A nanobody against a type I restriction-modification specificity protein

The starting design was a 119-residue nanobody, modelled with all three CDRs and part of its framework against a type I restriction modification DNA specificity domain-containing protein from an Acidimicrobiaceae bacterium. Every structure here, and every gain, loss or tie in binding, was computed rather than measured.

Target sequence: MTLLKEFVDIRPGLAMAGRGAGAQPGDWMVRVVDSADIVDDRLHMDGLRNVLIRQSVRTAAHLLEPWDILVTARSPSVKVALVPPGASRTVASTTLLVVRTADAGTGLAHFLWYYLTSSHGRAEVAARYTTTTIPTLSARALGEVPVVVPPPRDLPRFADLVEASTASRDAALEAVHARHDVVRDSVISAIAATDREVG

Starting nanobody: QVQLQESGGGLVQSGGSLRLSCAASRNISSLNGVGWYRQAPGNQRELVASINRYDITYYVDSVKGRFTISRDIAENTVYLQMNSLNPEDTAVYYCKGQVLRDGRLGSYWGKGTQVTVSS

Predicted structure:
Amino acid sequence: MTLLKEFVDIRPGLAMAGRGAGAQPGDWMVRVVDSADIVDDRLHMDGLRNVLIRQSVRTAAHLLEPWDILVTARSPSVKVALVPPGASRTVASTTLLVVRTADAGTGLAHFLWYYLTSSHGRAEVAARYTTTTIPTLSARALGEVPVVVPPPRDLPRFADLVEASTASRDAALEAVHARHDVVRDSVISAIAATDREVG
Amino acid sequence: QVQLQESGGGLVQSGGSLRLSCAASRNISSLNGVGWYRQAPGNQRELVASINRYDITYYVDSVKGRFTISRDIAENTVYLQMNSLNPEDTAVYYCKGQVLRDGRLGSYWGKGTQVTVSS
Repeated sequence: MTLLKEFVDIRPGLAMAGRGAGAQPGDWMVRVVDSADIVDDRLHMDGLRNVLIRQSVRTAAHLLEPWDILVTARSPSVKVALVPPGASRTVASTTLLVVRTADAGTGLAHFLWYYLTSSHGRAEVAARYTTTTIPTLSARALGEVPVVVPPPRDLPRFADLVEASTASRDAALEAVHARHDVVRDSVISAIAATDREVG
Repeated sequence: QVQLQESGGGLVQSGGSLRLSCAASRNISSLNGVGWYRQAPGNQRELVASINRYDITYYVDSVKGRFTISRDIAENTVYLQMNSLNPEDTAVYYCKGQVLRDGRLGSYWGKGTQVTVSS
């Protein structure tokens, strides 16, 4: 049994202070991920807010990379998401911790996401929040989560399995939602048609 | 401390090939991973491919099947073989070495090498 901190770098999201009076040369327009943008342990890239920030070494160090893992830093719930490829000019807010492996995409991040979203892994994360009125999770506390990582040669296979399983789950959820919408709209249309005929 | 130096960039026609080299000043087997990144004008650096100390590789979708990352421990060098190049591959290519120690990633960047793909 090993600890999460042995495999990853964990840092809080970008603290954004101040307010822009307008664009300046060299400023970045960045997308910002808040904990609310994680739904069902999936990051929703559509509709992320944009913020104008000063370009600096510090700000650049906060840019998200493919397969970064985002974990909620403040309750009420443990949410965990992978950052997909193509998340250019995106940062996490201080509502999140950013978990990064040294070898992006080789399967370790996929395995860790799978573990942390499991019942057992989620319980281990939840146990590390403070017991104060506003429970919070520090990078240090998240690093203390116990993990069992498969041998490195098996990690690419897990990445393949996780991606396939996730795609299948997402497709099924979309189908369920679409079916519900169609049924609901059909029922309402039928009621509206009946009302006109009675009238 | 690790110093990285890229080479092998240049001008190539669409459909052509280039091989980039990233020479390290110290033993590359001590790095947790080495990645190739690229930066087109107006964009941030983006990951292209990576290889870890167990020779497990990763490629972004846009280069998968066309690019191959490898390393030669005896030469302290990481390579990026780039085949079937197209103009969208035009960028400065950077090598990044990473060391994870005590829960912190140390990163070492090369200076970059220009790759230009003409029509």

Residues are numbered sequentially along each chain, not by an antibody scheme. The nanobody's CDR3 lay along target residues 7 to 9 and 100 to 102, with its Lys96 salt-bridged to target Glu65. CDR1 touched target Ala102, and CDR2 covered target residues 103 to 106 along with Trp67, Pro152 and Pro156. Framework Gln44 reached target Ser88 and Arg89. Each candidate carried one mutation and was compared with the parent, the best design up to that point.

The first mutation was L105I in CDR3, where the leucine made a backbone hydrogen bond to target Asp9 and rested against Asp9, Arg100 and Ala102. Relative to the parent, it made the predicted interaction much stronger. Isoleucine kept all those contacts and added target Thr101. Its beta-branched side chain probably fitted this strand surface better, and may also have favored an extended backbone. This candidate became the parent.

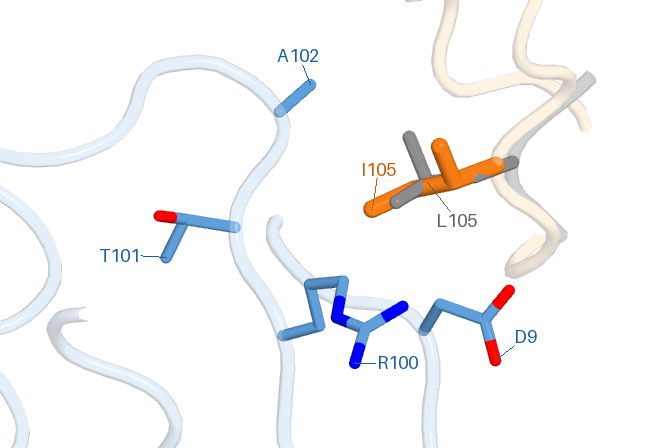
L105I beside target Asp9, Arg100, Thr101 and Ala102, with the old side chain gray, the new one orange and target residues blue. Here and below, any dashes link polar atoms that lie close in one sampled model; the discussion ignores those that don't recur across predictions.

S107N changed a CDR3 serine that had no consistent contact with the target. Predicted affinity went sharply down, and the candidate could not be placed reliably. The contacts did not explain this, though a larger side chain might have disturbed the base of the loop.

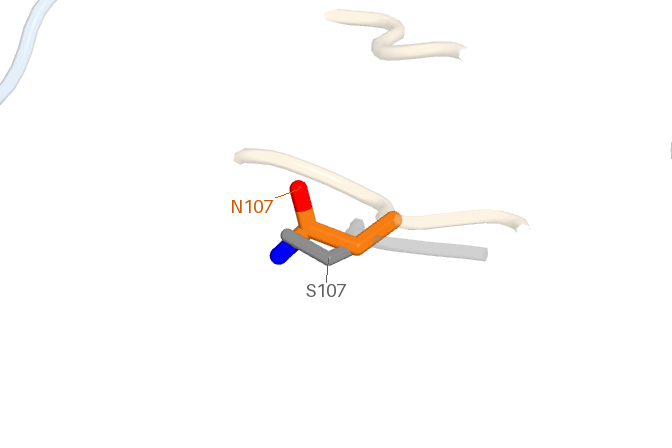
S107N, with no target residue near enough to be drawn.

G103D put an acid in place of a CDR3 glycine that grazed target Lys5, Val8, Asp9 and Ile10. The candidate was expected to lose much of the parent's affinity. No convincing binding mode emerged. There may have been no room for a side chain, or the loop may have needed backbone angles that come easily only to glycine.

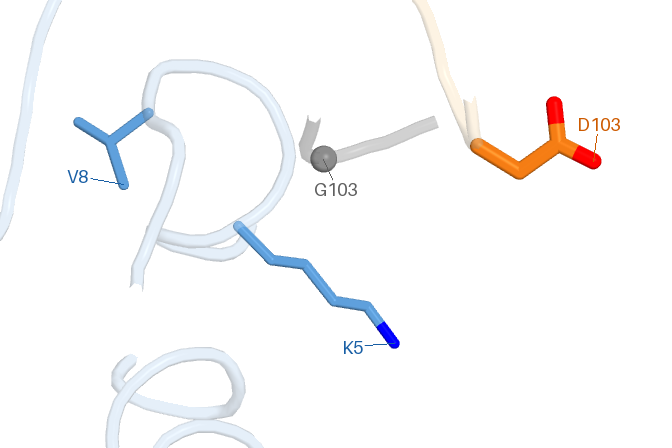
G103D, overlaid on the parent's pose, near target Lys5 and Val8.

In CDR2, N52K replaced an asparagine that lay against target Asp103 and Thr106 and hydrogen bonded to both. In the model, it appeared to compromise binding severely, leaving the pose uncertain. Lysine beside an aspartate sounds attractive, but it was probably too long for a spot where a short amide served two partners.

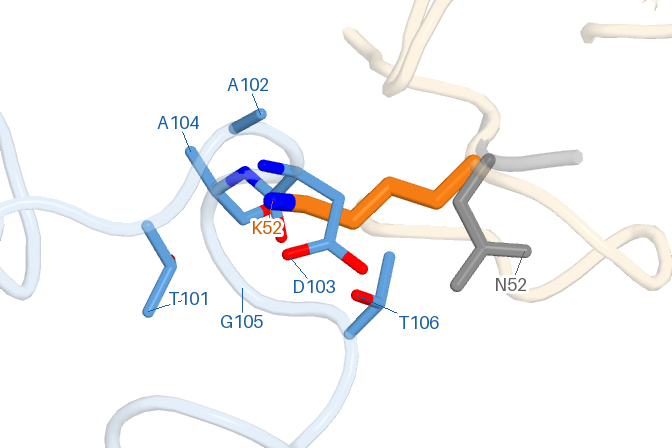
N52K, overlaid on the parent's pose, beside target residues Thr101 to Thr106.

Y54L exchanged the CDR2 tyrosine that sat on target Pro152 for leucine. The computed interaction was weaker than the parent's. Leucine still reached the proline, so the difference probably lay in the quality of the contact, since a flat aromatic face stacks especially well on a proline ring.

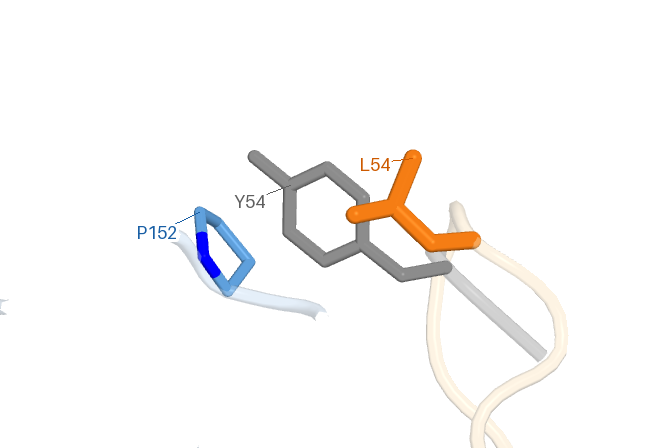
Y54L next to target Pro152.

I105G removed the side chain that the parent laid across target Asp9, Arg100, Thr101 and Ala102. The predicted affinity fell steeply, and the complex had no dependable arrangement. Glycine could in principle still make the backbone hydrogen bond to Asp9, but it offered no packing surface and probably loosened the loop.

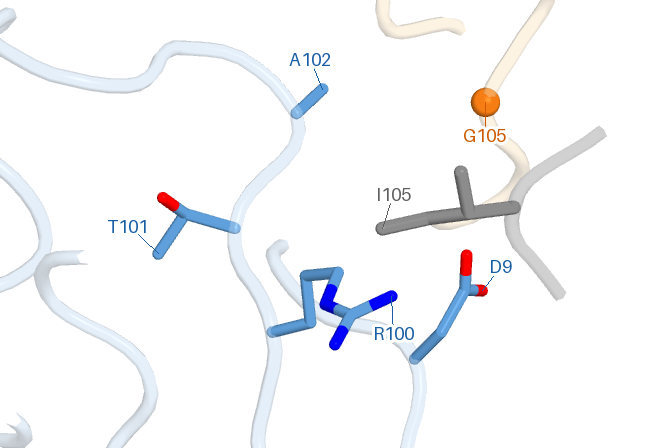
I105G with target Asp9, Arg100, Thr101 and Ala102.

N32A shortened the CDR1 asparagine that leaned on target Ala102. The candidate was predicted to suffer a large loss in affinity, and its placement became doubtful. That was a high price for a modest contact, suggesting that the asparagine's length or polar end also helped organize the nanobody's loops.

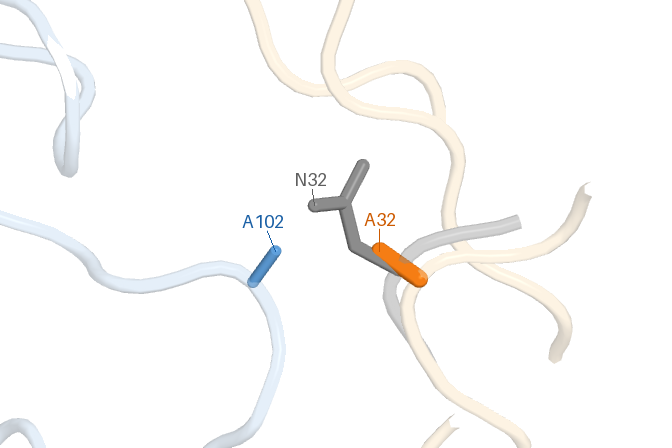
N32A beside target Ala102.

I105N put a polar residue of similar size in place of the isoleucine covering target Asp9 and residues 100 to 102. According to the calculation, it badly impaired binding, and no trustworthy pose was found. Taken with the leucine and glycine results, this suggested that the site wanted nonpolar bulk, and that an amide was costly to bury there.

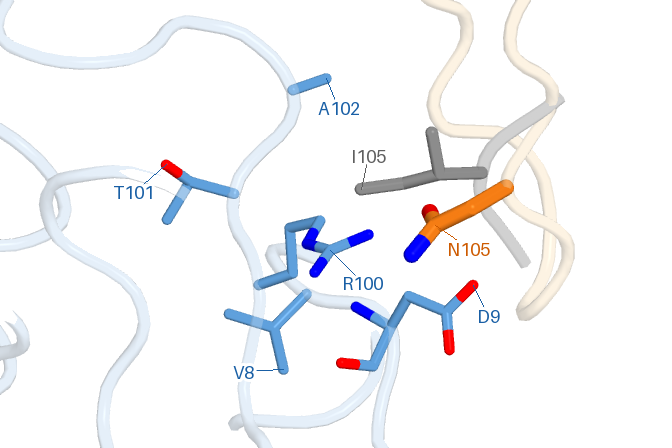
I105N, overlaid on the parent's pose, near target Val8, Asp9, Arg100, Thr101 and Ala102.

L100R introduced a charge where a CDR3 leucine nestled against target Phe7 and Val8. The modelled interaction was far weaker than the parent's, with no well-defined docking. Although target Glu6 and Asp9 were nearby, arginine was probably a poor substitute for a compact hydrocarbon against these two hydrophobic residues.

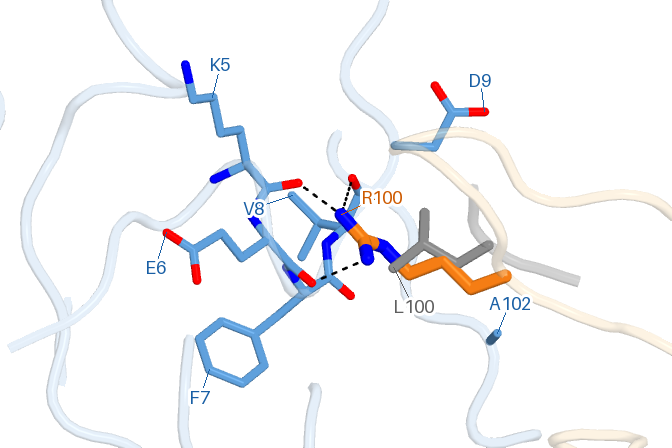
L100R beside target residues Lys5 to Asp9 and Ala102.

N32D turned the CDR1 amide touching target Ala102 into a carboxylate. Predicted affinity went up. Aspartate made the same contact and no new salt bridge to the target appeared, so the contacts left the gain unexplained. It did preserve the shape and polarity that alanine had lacked, and its charge may have helped steady the neighboring loops. This candidate, carrying L105I and N32D, became the parent.

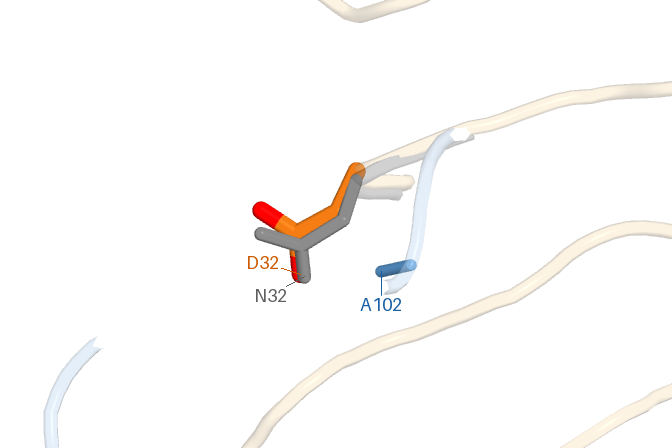
N32D beside target Ala102.

S107N was then tried on the new parent, where the serine still had no lasting target contact. The candidate was expected to show a large drop in affinity. Asparagine made no stable contact either, and the nanobody's Asp32, Leu47 and Arg104 lost their packing with target Ala102, Pro66 and Arg11, respectively. Such scattered losses suggested an indirect effect on the shape of CDR3 or the seating of the whole domain.

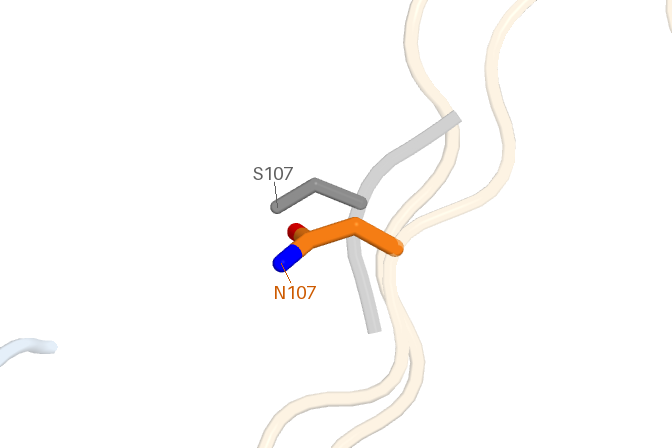
S107N, with no target residue within drawing range.

Y54T swapped the ring over target Pro152 for a small, branched side chain. It appeared to reduce binding in the model. Threonine only brushed the proline, and like leucine it presumably could not replace the broad aromatic face.

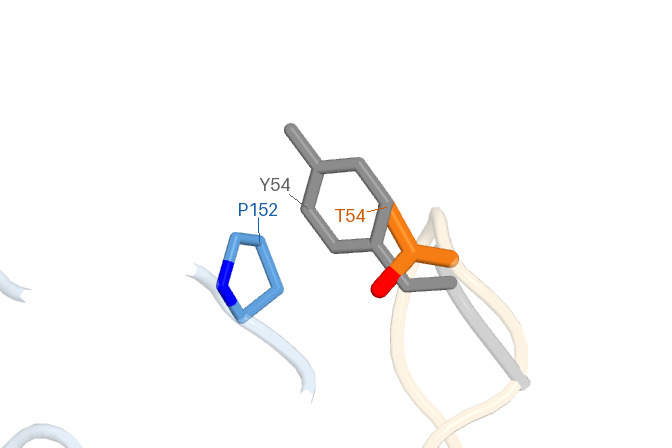
Y54T next to target Pro152.

L100M substituted an unbranched hydrophobic residue for the leucine against target Phe7 and Val8. Relative to the parent, it weakened the predicted interaction. Methionine retained both contacts and cost less than arginine had on the earlier parent. The patch seemed to want a nonpolar partner, preferably with leucine's branched, less flexible shape.

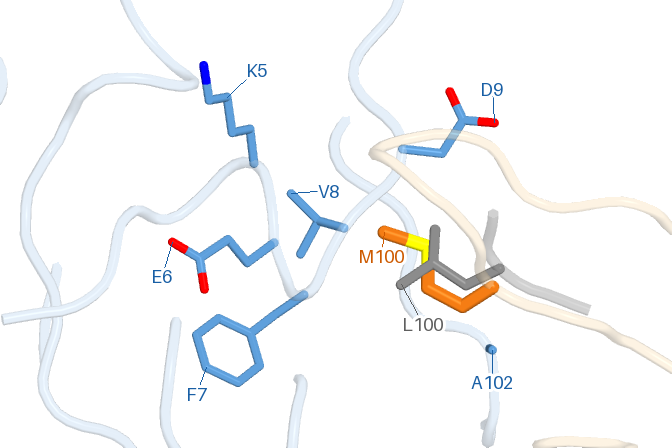
L100M beside target residues Lys5 to Asp9 and Ala102.

G33A added a methyl group to a CDR1 glycine that just skimmed target Ala102 and Asp103. Computed affinity stayed about level. Alanine settled against target Asp103, while the nanobody's Tyr58 lost its contact with target Trp67. The two changes may have cancelled, and the parent was kept.

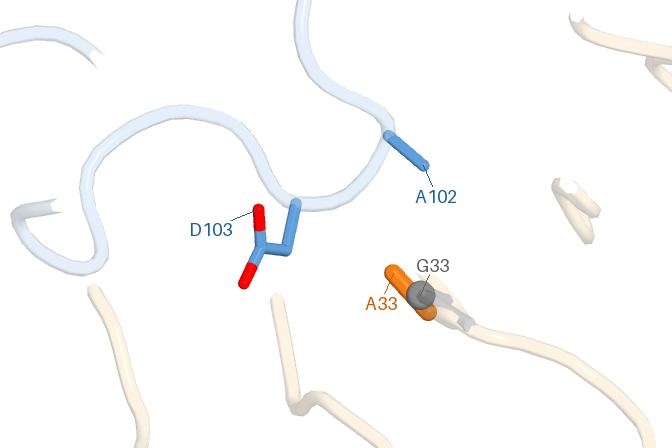
G33A with target Ala102 and Asp103.

G103Y placed a large ring at the CDR3 glycine that passed lightly over target Lys5 and residues 8 to 10. The candidate was predicted to lose affinity heavily and could not be docked with any assurance. That side chains as different as aspartate and tyrosine both did so poorly pointed to limited space or backbone geometry rather than charge.

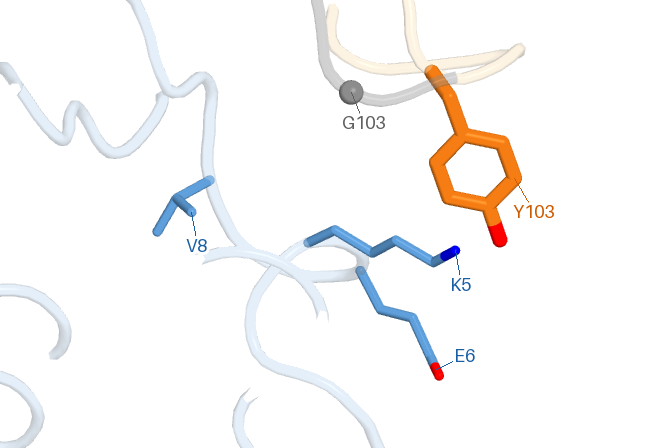
G103Y, overlaid on the parent's pose, near target Lys5, Glu6 and Val8.

D102N neutralized a CDR3 aspartate that had no regular partner on the target. The prediction indicated an essentially neutral effect on binding. Asparagine found no partner either, so the charge seemed to matter little here. The mutation was not carried forward.

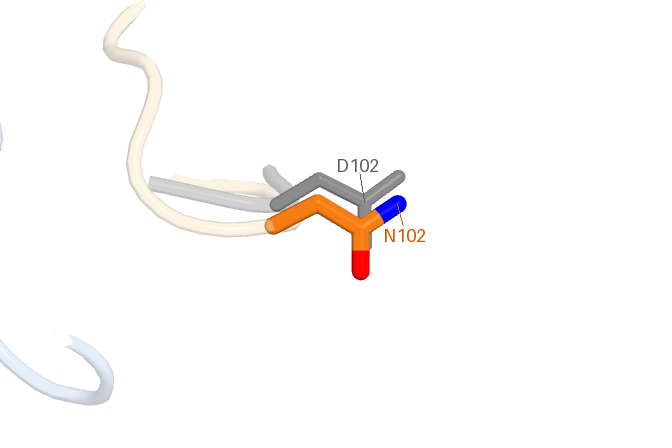
D102N, with no target residue close enough to appear.

Y54W enlarged the aromatic residue resting on target Pro152. The modelled interaction was neither clearly stronger nor weaker than the parent's. Tryptophan kept the proline contact, although the nanobody's Asp32 and Arg104 slipped off target Ala102 and Arg11. Alongside leucine and threonine, this supported a preference for an aromatic ring, with no benefit from a bigger one. Tyrosine stayed.

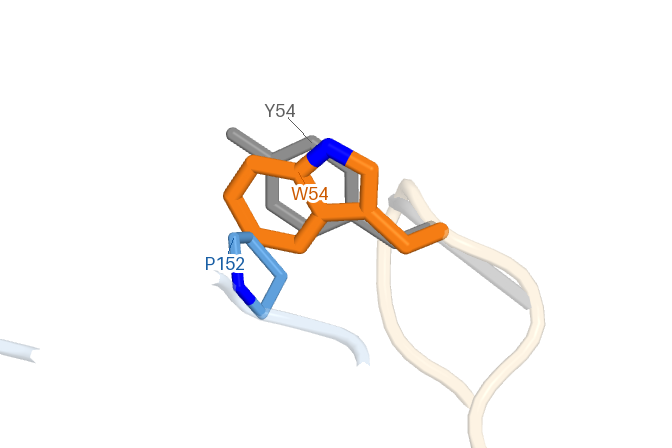
Y54W next to target Pro152.

Y58Q replaced the CDR2 tyrosine lying against target Trp67 and Gly105 with a flexible amide. Predicted affinity dropped markedly. Glutamine hydrogen bonded to the backbone of target Gly105, but the packing with Trp67 was gone, as was the bond from the nanobody's Asn52 to target Asp103. The new hydrogen bond apparently could not repay the loss of a ring that may also have held CDR2 in position.

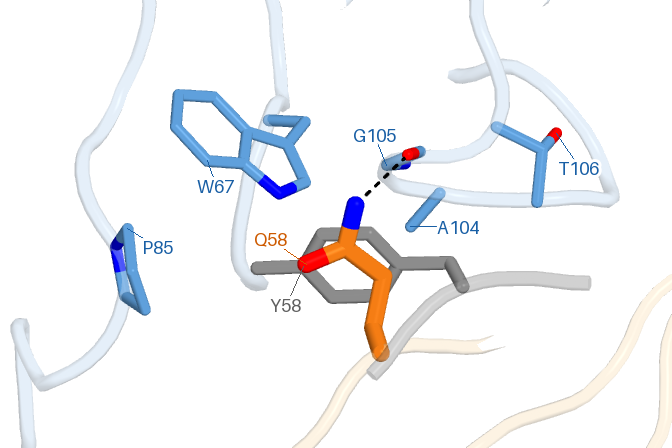
Y58Q among target Trp67, Pro85, Ala104, Gly105 and Thr106.

The best design overall carried just L105I and N32D. It was predicted to bind much better than the starting nanobody, with moderate confidence in the modelled interface.

Final nanobody: QVQLQESGGGLVQSGGSLRLSCAASRNISSLDGVGWYRQAPGNQRELVASINRYDITYYVDSVKGRFTISRDIAENTVYLQMNSLNPEDTAVYYCKGQVLRDGRIGSYWGKGTQVTVSS

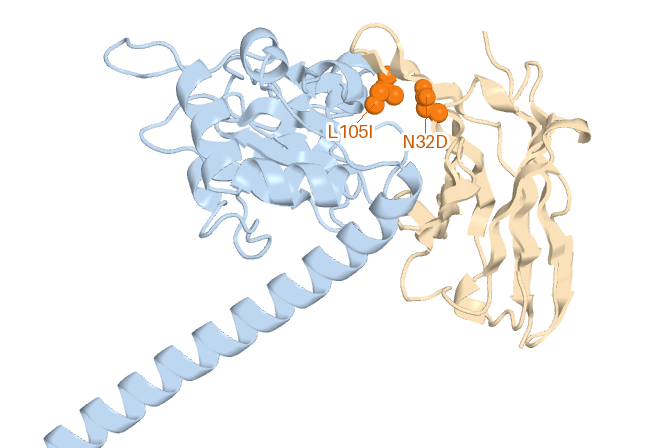
The whole final complex, with the target pale blue, the nanobody pale orange and the side chains that differ from the start as orange spheres.

On this target, the predictions favored branched hydrophobic residues in CDR3: isoleucine at 105, lying across target Asp9 and residues 100 to 102, and leucine at 100, against target Phe7 and Val8. In CDR2 they favored an aromatic ring at 54 over target Pro152, tyrosine at 58 against target Trp67 and Gly105, and the short amide of Asn52 bonded to target Asp103. At CDR1 position 32, beside target Ala102, they preferred aspartate to asparagine, and asparagine to alanine. The final model also had salt bridges from the nanobody's Lys96 and Arg104 to target Glu65 and Asp9, and contacts from its Gln44, Leu47, Ser50, Ile56 and Gln98, but none of those positions was varied.

The nanobody tolerated alanine at 33 and asparagine at 102 without predicted gain. The predictions argued against long, positively charged side chains at 52 and 100, glycine or a polar residue at 105, and giving up either CDR2 ring. They also favored leaving the nanobody's Gly103 and Ser107 alone, since both were sensitive to mutation despite making little or no contact with the target.